# Designing a minibinder for 8-oxo-dGTP diphosphatase

The target is 8-oxo-dGTP diphosphatase: MTKPMVLVAAAALIDPDGRVLICQRPEGKQLAGLWEFPGGKVEPGETPEACLIRELDEELGIRVTKSCLASFVFASHEYESFHLLMPLYLIRRWEGRVTAREHKAIAWVKPVKLADYEMPPADAPLVAWLRDFV

The starting minibinder is: SEDEKKLKLMLKMMANNEKQMKTVRKKAKENGMSDEEIKQIERILKQFKESKKKRMKKLKKRIKRRKQ

A model of the two together, with the target as the first chain:
Amino acid sequence: MTKPMVLVAAAALIDPDGRVLICQRPEGKQLAGLWEFPGGKVEPGETPEACLIRELDEELGIRVTKSCLASFVFASHEYESFHLLMPLYLIRRWEGRVTAREHKAIAWVKPVKLADYEMPPADAPLVAWLRDFV
Amino acid sequence: SEDEKKLKLMLKMMANNEKQMKTVRKKAKENGMSDEEIKQIERILKQFKESKKKRMKKLKKRIKRRKQ
């Protein structure tokens, strides 16, 4: 038996004050209550960019132009039952007001404070990159 | 300097991407991923690598100007 590969596209939304958006996983899901970067599983025939544009509209009620997605870092994490690949994009421009439509909560957090939030194993290493880069 | 710190960080990011790319290619063959799925993953890694190369070039120019 082989371990499936799962591709998840994720975004770090950065506001004019340099705060990064993180979203709290809803109850009833695996890792409920942990904080994550918004995004979702890339579907067959879908690019990560298209996935993010779709997911950010669904999850947060915002519209993002493809040209505003900036490639940043790529997380690769081996879980017991699957291998996760998670490209993280930086986004500094969007249309609409960020609203928590699917998450338990959202928070705008200075990069140096991101480590105060409990995150999944795949997301946690990205905090260090953001803190040092943004 | 902050630019030198960012350059060092981006070199580390690139090394991490190359290591993960090797692992991904190996696992994709072992897991029987379609050619299209592998192609998509390679496009992503290339995109991320090219983005870092471009920013590193800009940082190197800024560092050089500051030393003049």

All structures and binding outcomes here are computational predictions, not measurements.

## Helix 1 and the aromatic patch

The first design changes the starting binder by V24L, in helix 1, where the valine rests against target L85. The mutation is predicted to be neutral. Leucine keeps that contact and reaches target M5, so the site seems to have room for a larger side chain without rewarding it. The starting binder remains the template, the best design so far.

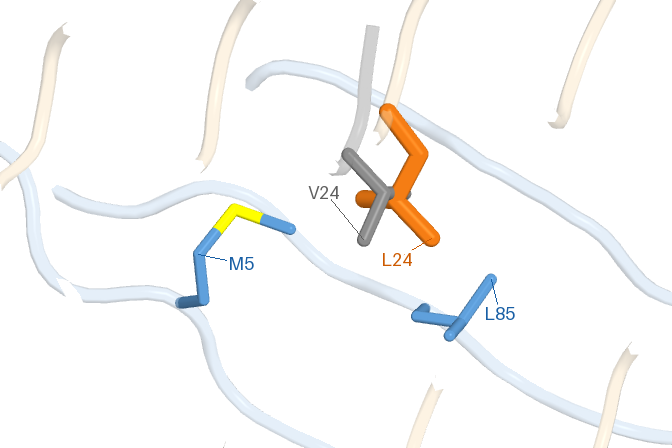
V24L beside target M5 and L85, with the old side chain in gray, the new one in orange and target residues in blue. Each close-up shows one of several predicted models, with close polar atoms joined by dashes; only those that persist from model to model count as bonds in the text.

M10F, earlier in the same helix, replaces a methionine lying against target F133. This design is predicted to bind better and becomes the template. F10 has the same partner, and binder K27 picks up target M5. A rigid aromatic ring probably fits against F133 more snugly than a flexible methionine does.

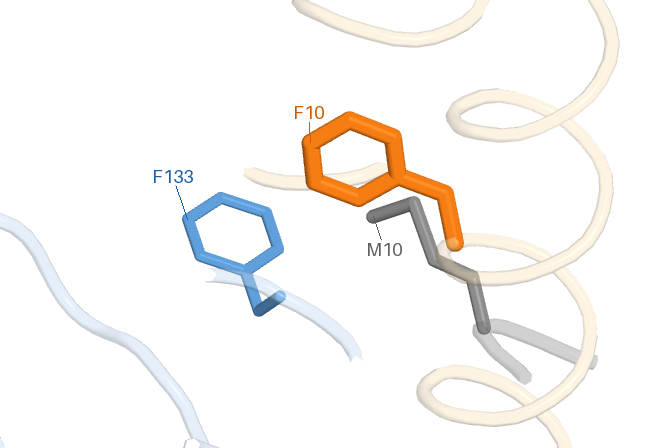
M10F with target F133.

Next comes N16L/R55M. N16, in helix 1, contacts target W129, while R55, in helix 2, only grazes target F133. Predicted affinity decreases, so neither mutation is kept. M55 settles on target F72, but L16 finds no steady partner. Helix 1 gains contact with target F74 while binder K12 leaves target W129 and binder Q20 loses its hydrogen bond to target S76. That rearrangement may be the cost, though either mutation could cause it.

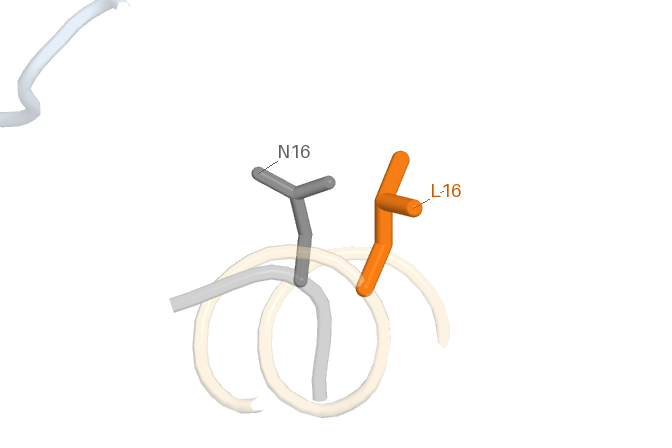
N16L, with the old binder overlaid on the new pose and no target residue near enough to draw.

## Helix 2 across the target's strands

F48V changes a helix 2 residue whose ring spreads over target S71, F72, V73, P87 and Y89. The design ranks better and takes over as the template. Valine covers a tighter patch, target F72, V73 and F74. Helix 1 adjusts too, with binder F10 reaching target W129, M13 reaching target A128 and N17 reaching target F74, although some other contacts go. The bulky ring may have kept the two helices from seating well.

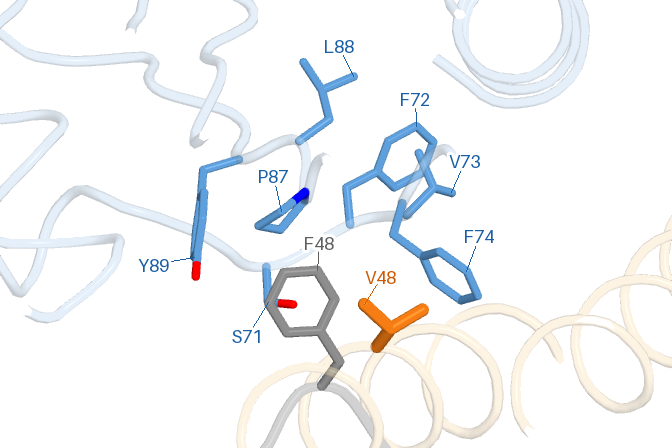
F48V among target S71, F72, V73, F74, P87, L88 and Y89.

Binder R43 forms a salt bridge with target E49, while also sitting near the positive charge of target K66. With R43Y, the design is expected to be a weaker binder, and the arginine stays. Tyrosine lies against target P48 and E49 and hydrogen bonds to the latter, but binder Q40 loses target P48 and V48 loses target F72. The charge pair is probably worth more than relief from the nearby lysine.

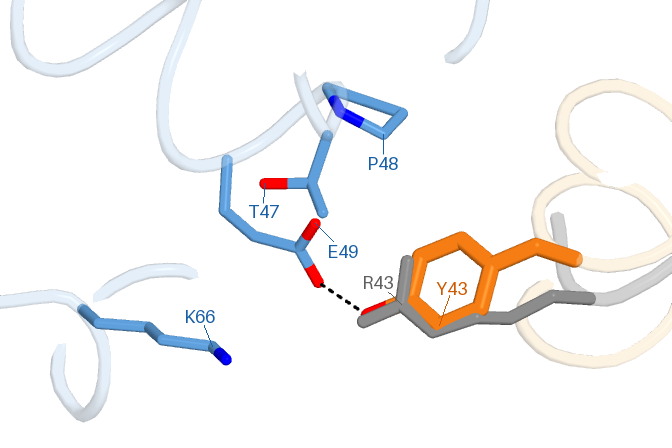
R43Y near target T47, P48, E49 and K66.

Q47L/V48M alters two neighbors in helix 2. Q47 hydrogen bonds to target E49, and V48 sits on target F72, V73 and F74. The pair is predicted to be strongly deleterious and is dropped. L47 cannot make the hydrogen bond and only brushes the target, while M48 spreads back over target S71, P87 and Y89, much as phenylalanine did. Renewed crowding at position 48 is a plausible cause, but the leucine may contribute.

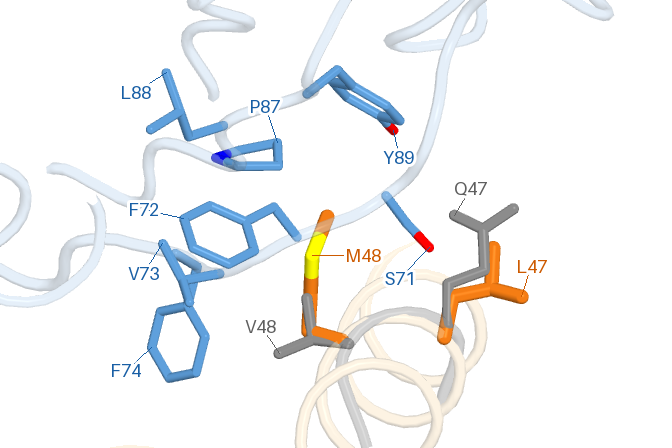
Q47L/V48M with target S71 to F74 and P87 to Y89.

## Rim positions and the backbone of the strand

E30D shortens an acidic residue near the end of helix 1 that has no steady target partner. Predicted affinity is essentially unchanged, and the template stands. Aspartate makes only glancing contact with target T2, as one might expect from a conservative swap at the rim.

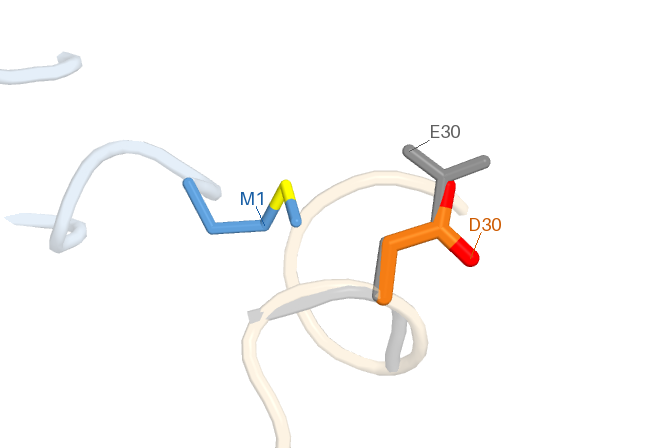
E30D near target M1.

F10R/V24A changes two hydrophobic residues of helix 1, with F10 lying on target W129 and F133, and V24 on target M5 and L85. This design ranks far worse and is discarded. R10 still touches F133 and hydrogen bonds to the backbone of target D132, but binder L9 and M13 both lose F133. A24 hardly reaches its neighbors. Both mutations plausibly weaken hydrophobic packing, and their shares cannot be separated.

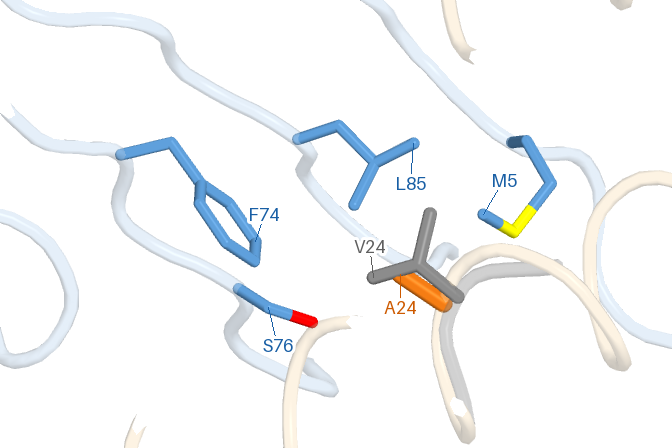
V24A with target M5, F74, S76 and L85.

In helix 2, S51G removes a hydroxyl that hydrogen bonds to the backbone of target S71. Predicted affinity decreases sharply, so serine is retained. Glycine has no steady contact, and neighboring binder K52 also loses its hydrogen bond to the backbone of target F72. The serine probably fastens the helix to the strand, and glycine's flexibility may loosen the helix as well.

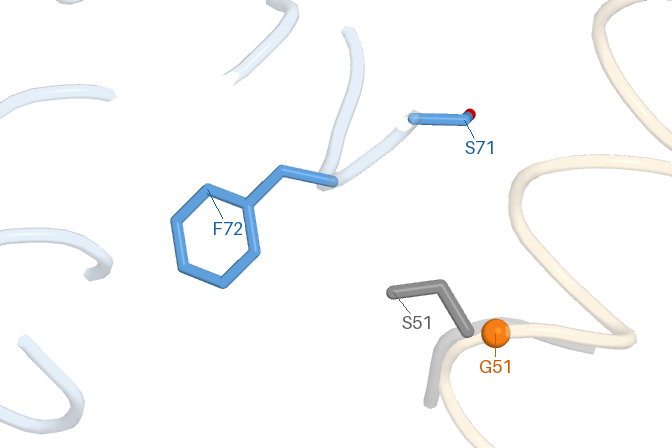
S51G beside target S71 and F72.

L9M replaces a helix 1 leucine that touches target D132 and F133. The design is predicted to bind worse, leaving the template as it is. Methionine keeps D132 but loses F133, and binder K52 again gives up its backbone hydrogen bond. Leucine's branched shape seems better suited to holding the edge of the F133 ring.

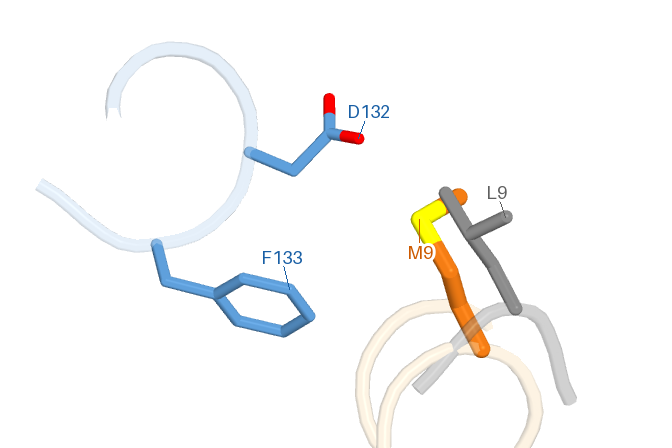
L9M with target D132 and F133.

## The inward faces of both helices

M13R/I44R puts an arginine in each helix. M13 lies against target A128, W129 and F133, and I44 against target L7, P48 and P87. The result is expected to be a much weaker binder and is not carried forward. The complex cannot be modelled with confidence, so there are no new contacts to interpret. Burying a long, charged side chain against nonpolar surface is a likely problem, at either site or both.

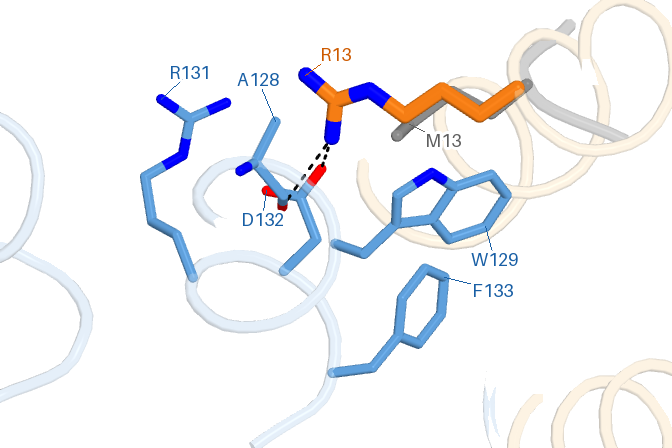
M13R with target A128, W129, R131, D132 and F133.

Binder K27, in helix 1, makes a salt bridge with target E78 and leans on target H83. K27S is predicted to be neutral, and the template keeps its lysine. Serine gives up the salt bridge but hydrogen bonds to H83. Either the new bond compensates, or this charge pair contributes little to begin with.

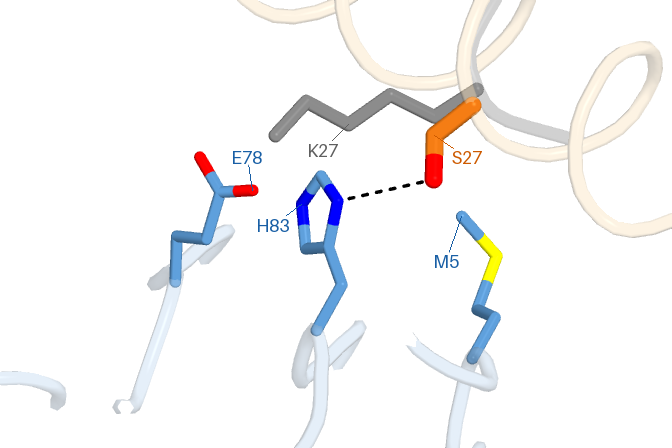
K27S near target M5, E78 and H83.

The next design is N16E/K52L. In the current template N16 has no steady partner, whereas K52, in helix 2, hydrogen bonds to the backbone of target F72 and touches target F72, V73 and W129. Predicted affinity increases, and both mutations enter the template. L52 contacts only W129, E16 stays clear of the target, and binder Q47 gains a hydrogen bond to target S71.

Leucine may suit the tryptophan better than a charged lysine does, while glutamate could help stabilize this lysine-rich binder's helix. Neither is tested alone. The K52 hydrogen bond is evidently not essential, so its loss is unlikely to be the whole explanation for earlier designs.

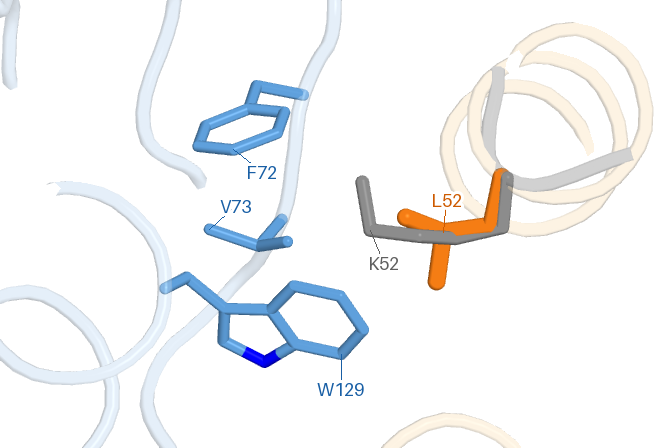
K52L with target F72, V73 and W129.

L45F enlarges a helix 2 residue that sits on target F74. The mutation is predicted to be deleterious and is left out. Phenylalanine keeps F74 and adds target L85, but binder A28 loses target M5 and Q40 loses target P48. The ring probably nudges other parts of the binder away, so its extra contact comes at a price.

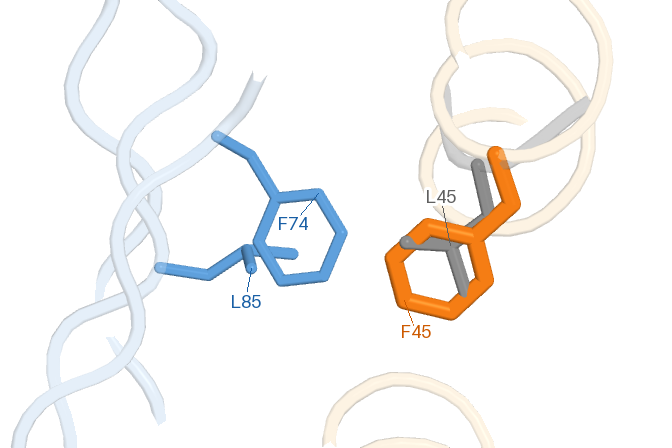
L45F against target F74 and L85.

## Contacts along the length of the helices

L9Y/E30Y places tyrosines toward opposite ends of helix 1, where L9 touches target D132 and F133 and E30 skims target T2. The design is predicted to bind much worse, and the template is unchanged. Y9 lies on target W129 and F133, while binder M13 loses target A128 and F133 and M21 loses target F74. Y30 hardly engages the target. The larger ring at position 9 may displace the helix, although this pair does not isolate it.

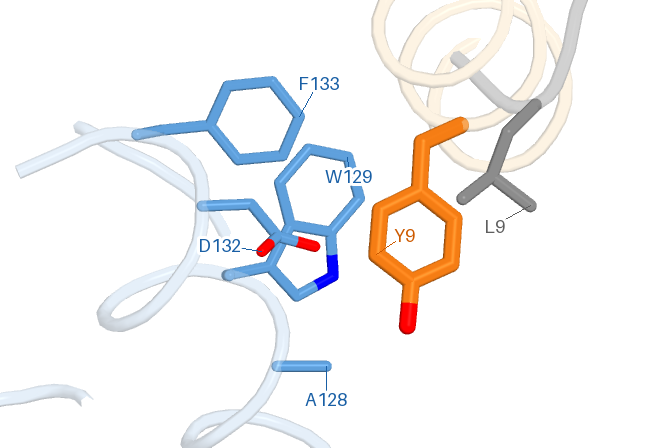
L9Y with target A128, W129, D132 and F133, with the old binder overlaid on the new pose.

I41V trims a helix 2 residue in contact with target L85. It ranks about level with the template and is not adopted. Valine still reaches L85, which suggests that isoleucine's extra carbon adds little here.

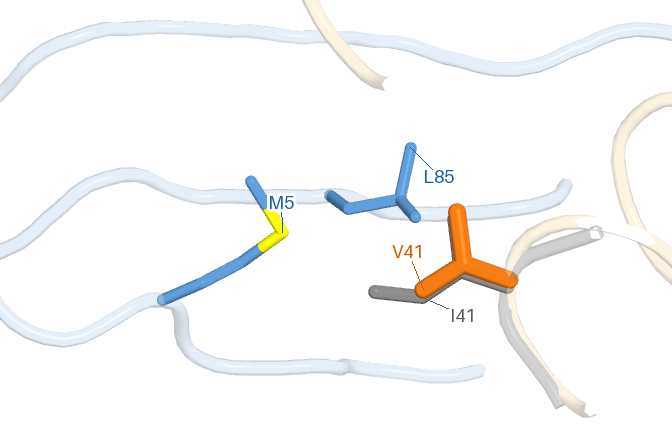
I41V near target M5 and L85.

S51Y returns to the binder serine that hydrogen bonds to the backbone of target S71. This design is expected to be a far weaker binder, so serine stays. Tyrosine lies on target F72, but the hydrogen bond is gone and binder R55 loses its own contact with F72. Together with S51G, this suggests that the site needs a small side chain with a hydroxyl close to the helix.

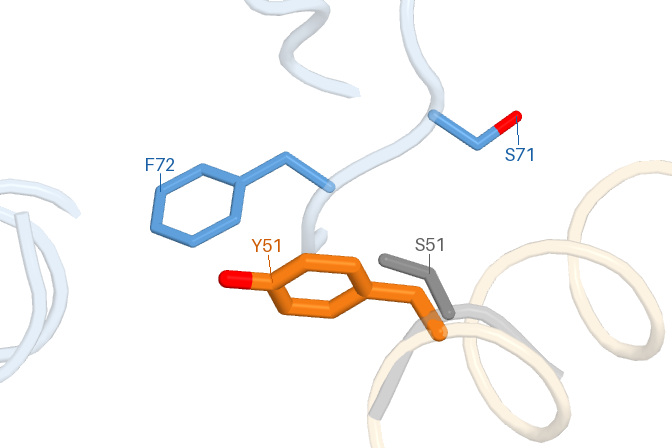
S51Y beside target S71 and F72.

M13G/Q47G removes a side chain from each helix. M13 contacts target A128, W129 and F133, and Q47 hydrogen bonds to target E49 and S71. The pair is predicted to be neutral and does not replace the template. The glycines only graze target W129 and S71, respectively, and binder N31 picks up target P4. The contacts do not explain why so much can be removed.

The result does suggest that M13R/I44R and Q47L/V48M suffer from what they introduce, or from changes at positions 44 and 48, more than from losing M13 or Q47.

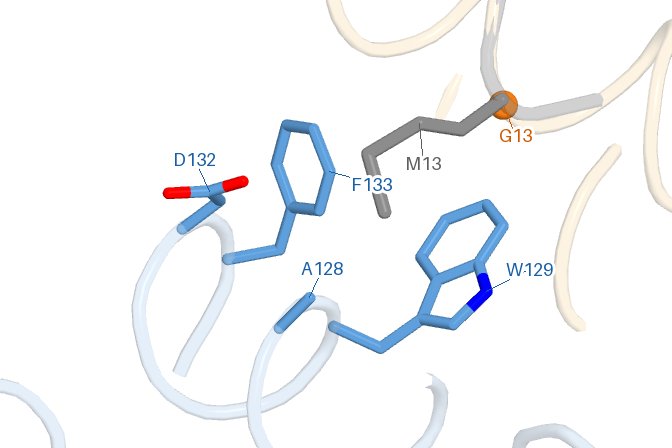
M13G with target A128, W129, D132 and F133.

## What the target wants from a binder

The best design overall carries M10F/N16E/F48V/K52L and is predicted to bind far better than the starting binder: SEDEKKLKLFLKMMAENEKQMKTVRKKAKENGMSDEEIKQIERILKQVKESLKKRMKKLKKRIKRRKQ

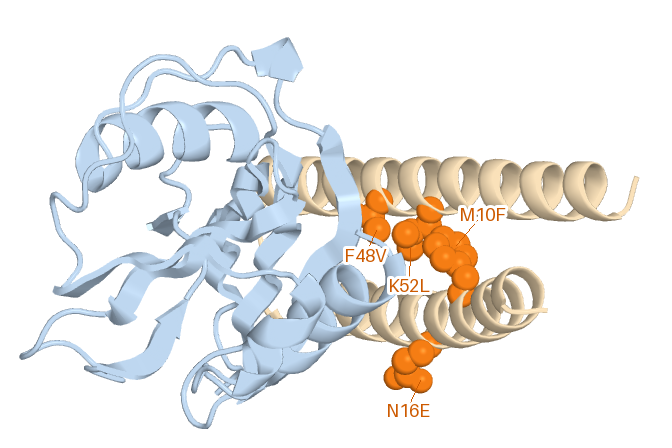
The final complex, with the target in pale blue, the binder in pale orange and side chains that differ from the start as orange spheres.

At the target's W129 and F133 patch, the predictions favor hydrophobic side chains of the right shape: leucine at binder position 9, phenylalanine at 10 and probably leucine at 52, which is only tested together with E16. Over target F72, V73 and F74, they favor a compact valine at binder position 48 and leucine at 45. Phenylalanine ranks worse at both, despite touching more of the target.

Binder I44, V24 and I41 extend the nonpolar face over target L7, P87, M5 and L85. Leucine is tolerated at 24 and valine at 41, while the role of I44 is not tested alone.

The polar contacts the predictions favor most are binder S51 to the backbone of target S71 and binder R43 to target E49. Binder positions 27 and 30 accept modest changes, and 13 and 47 tolerate glycine together. The predictions argue against adding bulk over the strands, replacing the serine at 51 and, more tentatively, putting arginine into the hydrophobic face.